# Fitting a minibinder to the protease subunit HslV

The target is HslV, a subunit of an ATP-dependent protease, from the FCB group of bacteria. The binder is a 65-residue miniprotein. Every structure and binding outcome here is computed, and none is measured.

Target sequence: MKIRSTTILCLRYKGSVAIGGDGQVTFDDTVMKAKAVKIRKIYNDTILTGFAGAAADALALFERFEGKIEEYSGNLPRAAVELAKDWRTDKYLQKLEALLAVADKEHSLIISGTGEVVEPDDGILTIGSGGAYALAAARALVSIKPKLTAEEVVRKALNIAAEICVYTNDNITVESIQ

Starting design: SRPVDLLRRLREEFGADKVDYDIEFFTGGPPNFDDERSVFDLFESPDDLVRFAEVLRRLLERERR

Backbone model:
Amino acid sequence: MKIRSTTILCLRYKGSVAIGGDGQVTFDDTVMKAKAVKIRKIYNDTILTGFAGAAADALALFERFEGKIEEYSGNLPRAAVELAKDWRTDKYLQKLEALLAVADKEHSLIISGTGEVVEPDDGILTIGSGGAYALAAARALVSIKPKLTAEEVVRKALNIAAEICVYTNDNITVESIQ
Amino acid sequence: SRPVDLLRRLREEFGADKVDYDIEFFTGGPPNFDDERSVFDLFESPDDLVRFAEVLRRLLERERR
Repeated sequence: MKIRSTTILCLRYKGSVAIGGDGQVTFDDTVMKAKAVKIRKIYNDTILTGFAGAAADALALFERFEGKIEEYSGNLPRAAVELAKDWRTDKYLQKLEALLAVADKEHSLIISGTGEVVEPDDGILTIGSGGAYALAAARALVSIKPKLTAEEVVRKALNIAAEICVYTNDNITVESIQ
Repeated sequence: SRPVDLLRRLREEFGADKVDYDIEFFTGGPPNFDDERSVFDLFESPDDLVRFAEVLRRLLERERR
């Protein structure tokens, strides 16, 4: 049985950052959920999070990340580096089948369940089944410097992904921080 | 003990609203503990449910501090 994750888009635009996701969860070719919400603010609403992957693995990755954020007083890049070190220094650590998208005022990162950390060059990152479509749409939108908020660009890009990706629906949730 | 009972004990200890919120967040579906099969179906396997409950306990204990 193959699970297709929710599509997540995080965008930094005009001094703010927004993260959005659709509501679809699909097992093989069957839509099991349509209104899932995979986005949450943490650390006194200063950090946006979104995830893709299996529930237990996503929870495990999220719990470890939140612990590092607390340990390093909300320092997102430091917490991500220290989290990644766990997989390099503990050969027995379980590989987690999940991806976590996280962002604060200054940084946007993807963290994998194998400890890989990716920071985008252009402030746009995506995870999940419709990620490539959402990424392309977001890049095209920002290239014309629209008079839109980061939230509005994220919503438009995810709606485009929903039109293309059979694993992405139009039940979109968006959160932002300024 | 039965895997679903791990989640029931968490609900009793930490509050049903808190536990059900996290279950729904990570699985994408609201749990219905009057229908045990539907709770199992939120997870990829019984082993995943057990591991989820164990990790959720750690998260909830941190939040209570």

The binder sits on the target mainly through two helices. From helix 2, F25 lies on the target's V37 to R40 and F51, while its neighbor F26 reaches the target helix that begins at A55. Binder helix 4 runs along that same helix, offering F52, V55 and L59, while its R51, R58 and R62 form salt bridges with the target's D57 and E63.

Each candidate makes one or two replacements in the working design, the best so far, and is compared with it.

## The two helices and an adjoining loop

Problem: What do F26→L and R51→H do together? The binder's F26 rests against the target's F51, A55, A58, L59 and F62, and its R51 touches A56 and pairs with D57.

Solution: The candidate ranks far lower, and the model cannot place it reliably. Losing the aromatic ring, the salt bridge or both could be responsible.

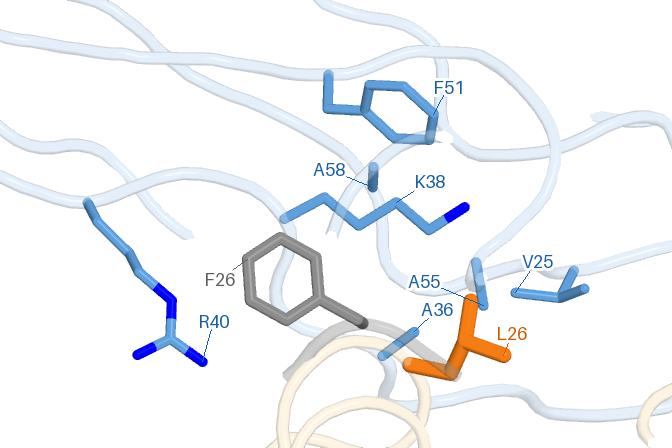
F26→L near the target's F51, A55 and A58, with the old side chain gray, the new one orange and target residues blue. Here and below, any dashes link polar atoms that lie close in one sampled model; the text counts only contacts that most of the models share.

Problem: How does G28→D fare alongside R51→Y? The binder's G28 grazes the target's K33, A36 and K38, while R51 again gives up its place beside A56 and D57.

Solution: Computed binding goes down. D28 gains a salt bridge to the target's K38 and a backbone hydrogen bond to K33, and Y51 settles on A60 and Y92. The D57 bridge disappears, however, as do contacts with the target's R40, A55 and I3. The losses seem to outweigh the gains, though neither replacement can be blamed alone.

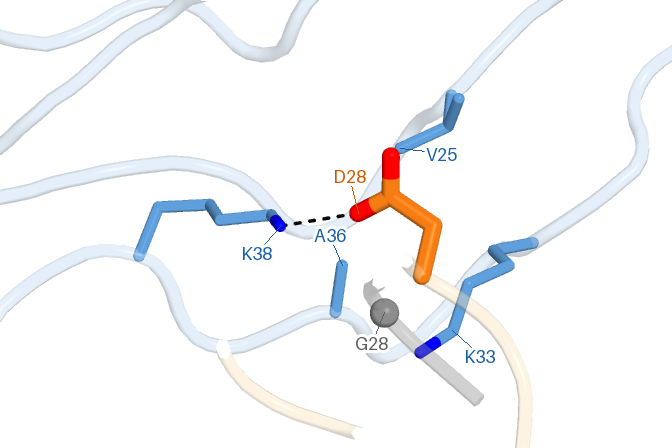
G28→D beside the target's K33, A36 and K38.

Problem: What follows from V55→S? The binder's valine sits against L59, A60 and E63 on the target helix.

Solution: This design is expected to be a weaker binder. Serine reaches only the target's L59, and the binder's Y21 and F26 lose touch with R40 and A55, respectively. Serine is probably too small to fill the space.

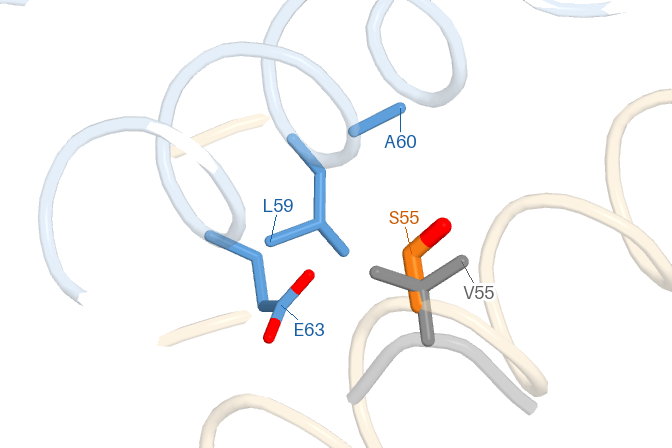
V55→S with the target's L59, A60 and E63.

Problem: What about V55→Q, which puts a longer polar side chain where valine meets those same three target residues?

Solution: It is much less likely to bind, by the model, and no dependable pose emerges. A long, flexible amide may fit poorly where the helices lie close.

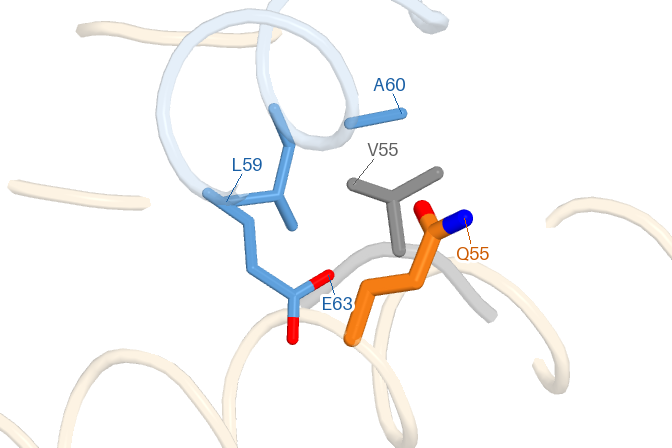
V55→Q facing the target's L59, A60 and E63.

Problem: How does the design respond to T27→S? This threonine on binder helix 2 leans on the target's A55.

Solution: The replacement is predicted to impair binding. Serine only brushes the target's K38 and A55, suggesting that threonine's methyl group supplies useful packing.

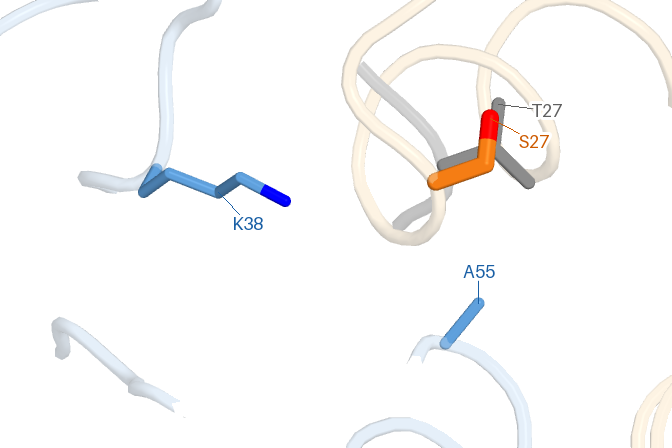
T27→S near the target's K38 and A55.

Problem: What does F52→W do? The binder's F52 covers the target's A55, A56 and L59.

Solution: It ranks lower, and its placement is uncertain. The larger indole ring may be hard to accommodate against the helix.

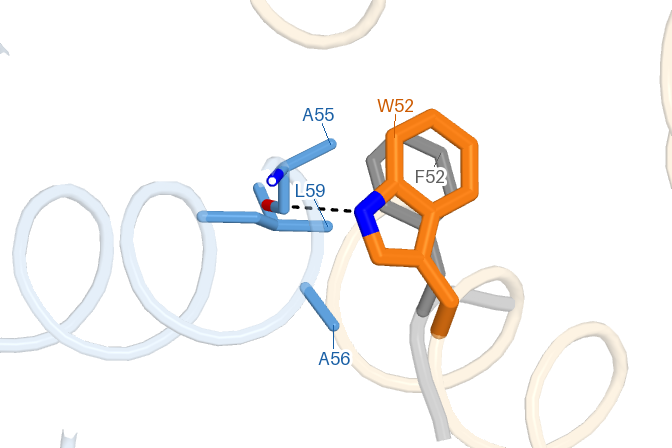
F52→W by the target's A55, A56 and L59.

Problem: And F52→W combined with E44→D? Besides the ring on A55, A56 and L59, this changes a binder loop residue that touches the target's I3.

Solution: Computed binding drops sharply, again without a trustworthy pose. The fall is larger than with tryptophan alone, so the shorter aspartate may add a cost, perhaps by falling short of I3.

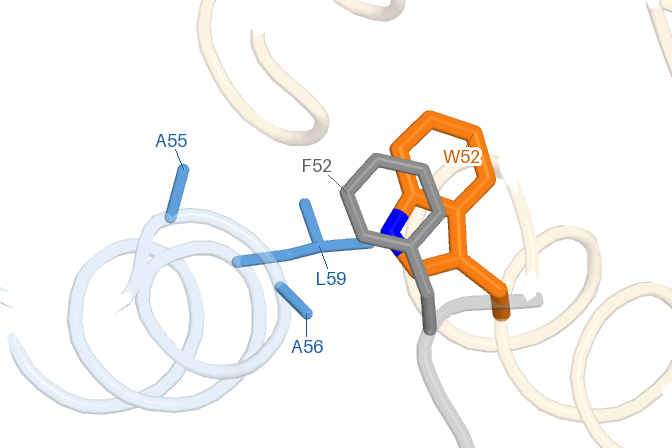
F52→W, from the paired replacement, with the target's A55, A56 and L59.

Problem: What happens with G29→I? This glycine in a binder loop makes only glancing contact with the target's K33.

Solution: The model finds it far less likely to bind and settles on no clear arrangement. So slight a contact does not explain this, but the loop may need glycine's small size or backbone freedom.

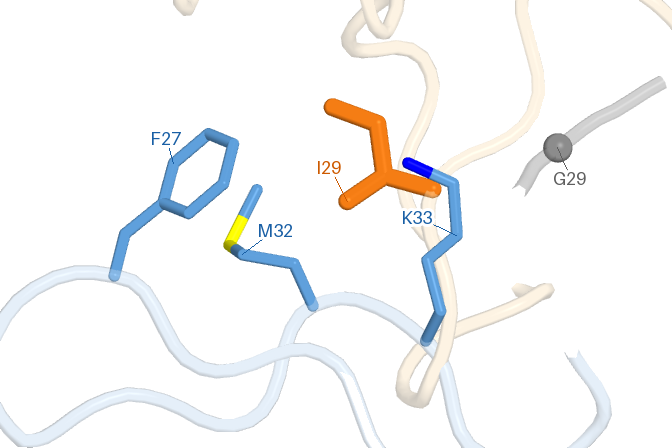
G29→I laid onto the earlier design's pose, near the target's F27, M32 and K33.

## The target's hydrophobic patch

Problem: What comes of F52→L, which swaps the ring over the target's A55, A56 and L59 for a smaller hydrophobic group?

Solution: A much weaker binder is expected, with no reliable pose. Since tryptophan also loses ground, the site appears to suit phenylalanine's particular size and shape.

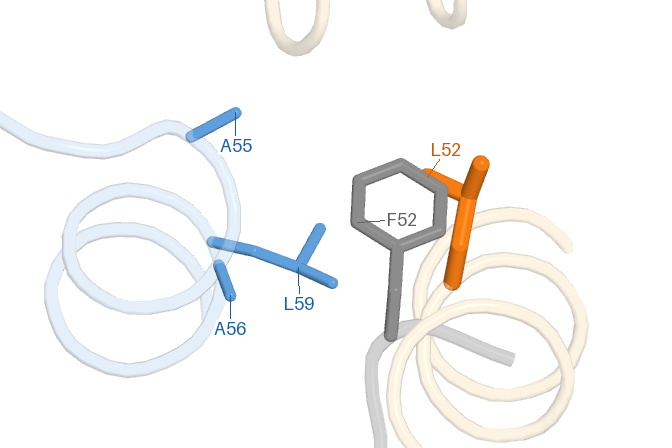
F52→L against the target's A55, A56 and L59.

Problem: How do F26→V and L59→H fare? The binder's F26 spans five target residues from F51 to F62, and its L59 lies on the target's E63.

Solution: The pair ranks far lower and cannot be positioned with confidence. Valine would probably leave much of the patch uncovered, though the histidine may also contribute.

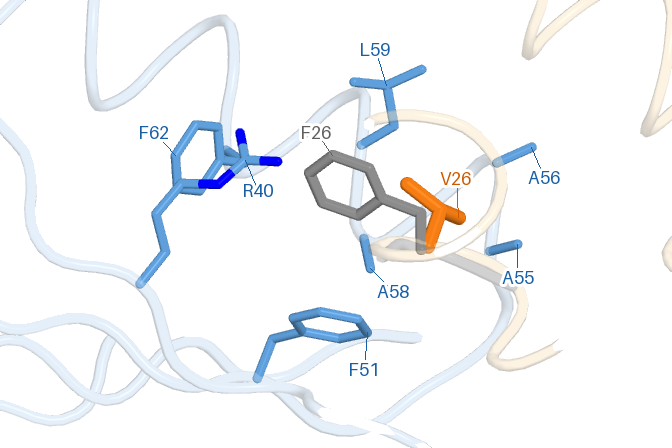
F26→V laid onto the earlier design's pose, among the target's F51, A55, A58, L59 and F62.

Problem: What is the effect of V55→R with L56→I? The binder's V55 meets the target's L59, A60 and E63, while its L56 hardly reaches the target's L59.

Solution: Together they are predicted to impair binding severely, leaving the pose unresolved. Arginine may be too long here, as glutamine seems to be, but the isoleucine's share is unknown.

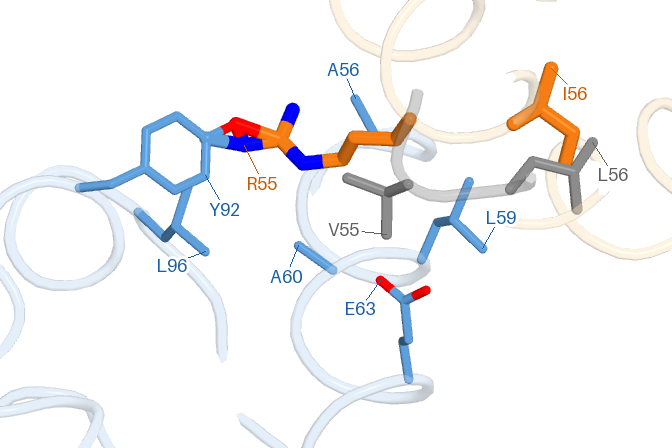
V55→R and L56→I near the target's A56, L59, A60 and E63.

Problem: What does F26→A do on its own? It removes the binder ring that contacts the target's F51, A55, A58, L59 and F62.

Solution: Computed binding falls steeply, and no convincing complex forms. This single replacement points to the ring as an anchor, consistent with the leucine and valine candidates. The working design is still the starting one.

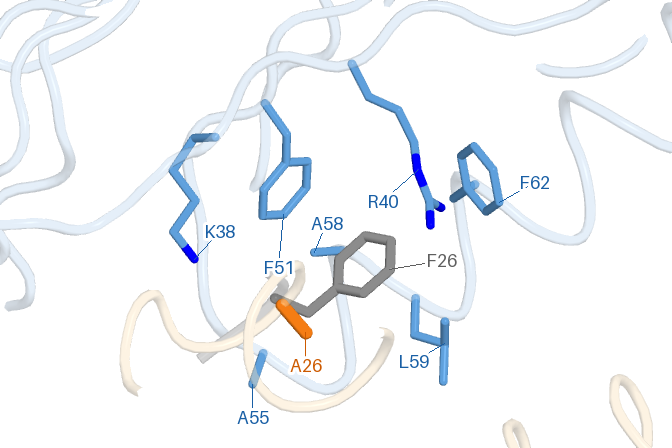
F26→A with the target's F51, A55, A58, L59 and F62.

## Along the target helix

Problem: What changes with D48→E? The aspartate on binder helix 4 only skims the target's A56.

Solution: The candidate is more likely to bind, by the model, and becomes the working design. E48 packs against the target's A56 and hydrogen bonds to the backbone of A55 and A56. The extra methylene probably lets the carboxylate reach the start of the helix, where free backbone NH groups welcome a negative charge.

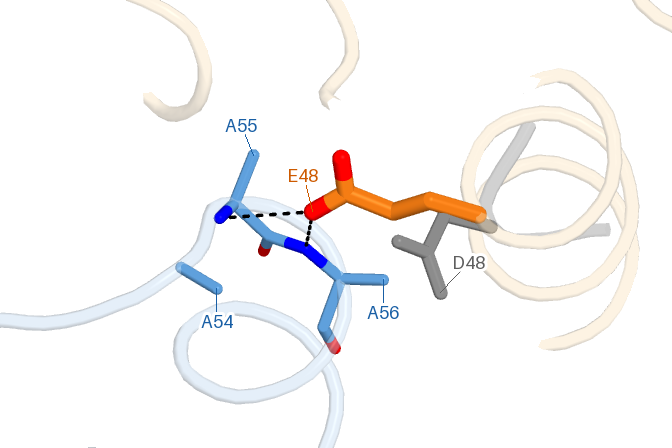
D48→E by the target's A54, A55 and A56.

Problem: What does reversing a charge with E63→R do? The binder's E63 sits close to another acid, the target's E66.

Solution: It ranks far higher and is carried forward along with E48. R63 forms a salt bridge with the target's E66. Turning repulsion into attraction apparently outweighs the arginine's closeness to the target's positively charged R40.

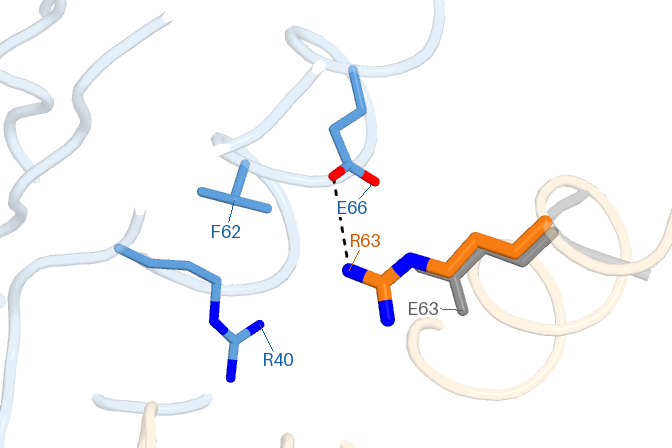
E63→R with the target's R40, F62 and E66.

Problem: How does E48→L fare? The binder's glutamate touches the target's A56 and bonds to the backbone of A55 and A56.

Solution: This is expected to be a far weaker binder, so E48 stays. Leucine still packs on the target's A56 but cannot make the hydrogen bonds, which suggests that they are the main value of this position.

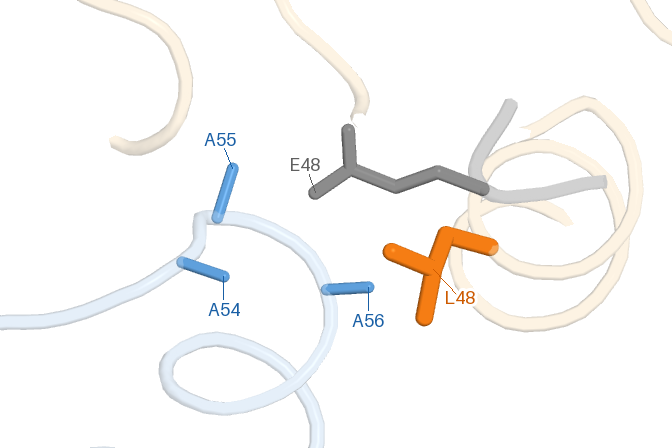
E48→L beside the target's A54, A55 and A56.

Problem: What do D22→E and V55→T do together? The binder's D22 pairs with the target's R40, and V55 rests on L59, A60 and E63.

Solution: They are predicted to improve binding, and both are kept. E22 retains the salt bridge, and T55, shaped much like valine, retains all three contacts. The binder's L59 now reaches the target's F62, while its Y21 leaves R40. These small shifts do not clearly explain the gain, and neither replacement can take sole credit.

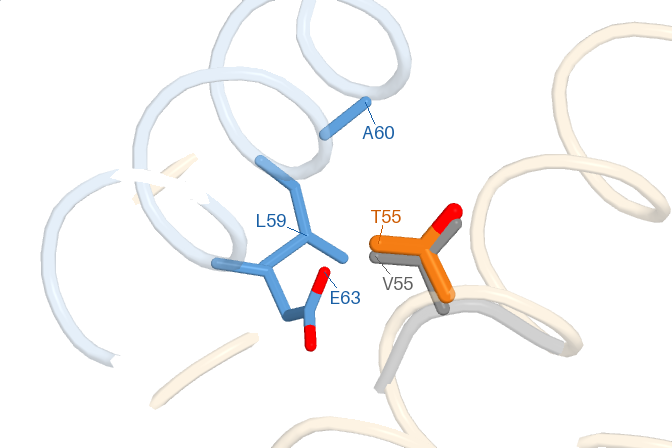
V55→T against the target's L59, A60 and E63.

## The whole interface

The best design carries D22→E, D48→E, V55→T and E63→R. It ranks far higher than the start, and its interface is predicted with confidence.

Final design: SRPVDLLRRLREEFGADKVDYEIEFFTGGPPNFDDERSVFDLFESPDELVRFAETLRRLLERRRR

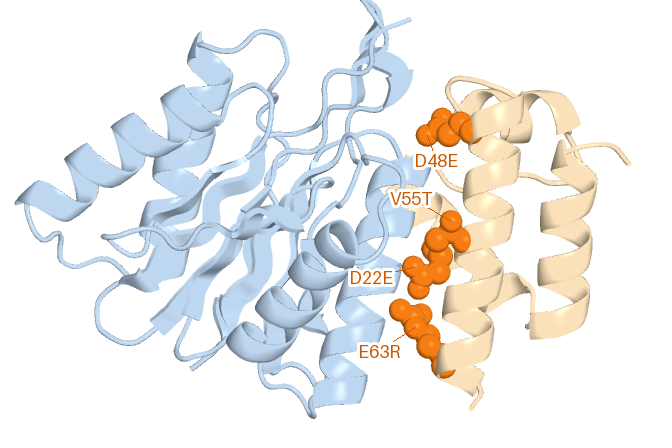
The final complex, with the target pale blue, the binder pale orange and the side chains that differ from the start as orange spheres.

For the hydrophobic center, the predictions favor phenylalanine at binder positions 26 and 52, covering the target's surface around A55 and L59. F25 also packs broadly, though no candidate tests it. Binder position 55 suits a compact, branched side chain such as valine or threonine.

Around that center, they favor polar groups with the right reach and charge. Glutamate at binder position 48 meets the backbone at the start of the target helix, and arginine at 63 pairs with the target's E66. The best design also keeps an acid at 22 facing the target's R40, and arginines at 51, 58 and 62 facing its D57 and E63.

The predictions argue against shrinking F26, resizing F52, trimming T27 or putting bulk at G29. They also disfavor serine or long side chains at binder position 55, a purely hydrophobic group at 48, and an acid opposite the target's E66.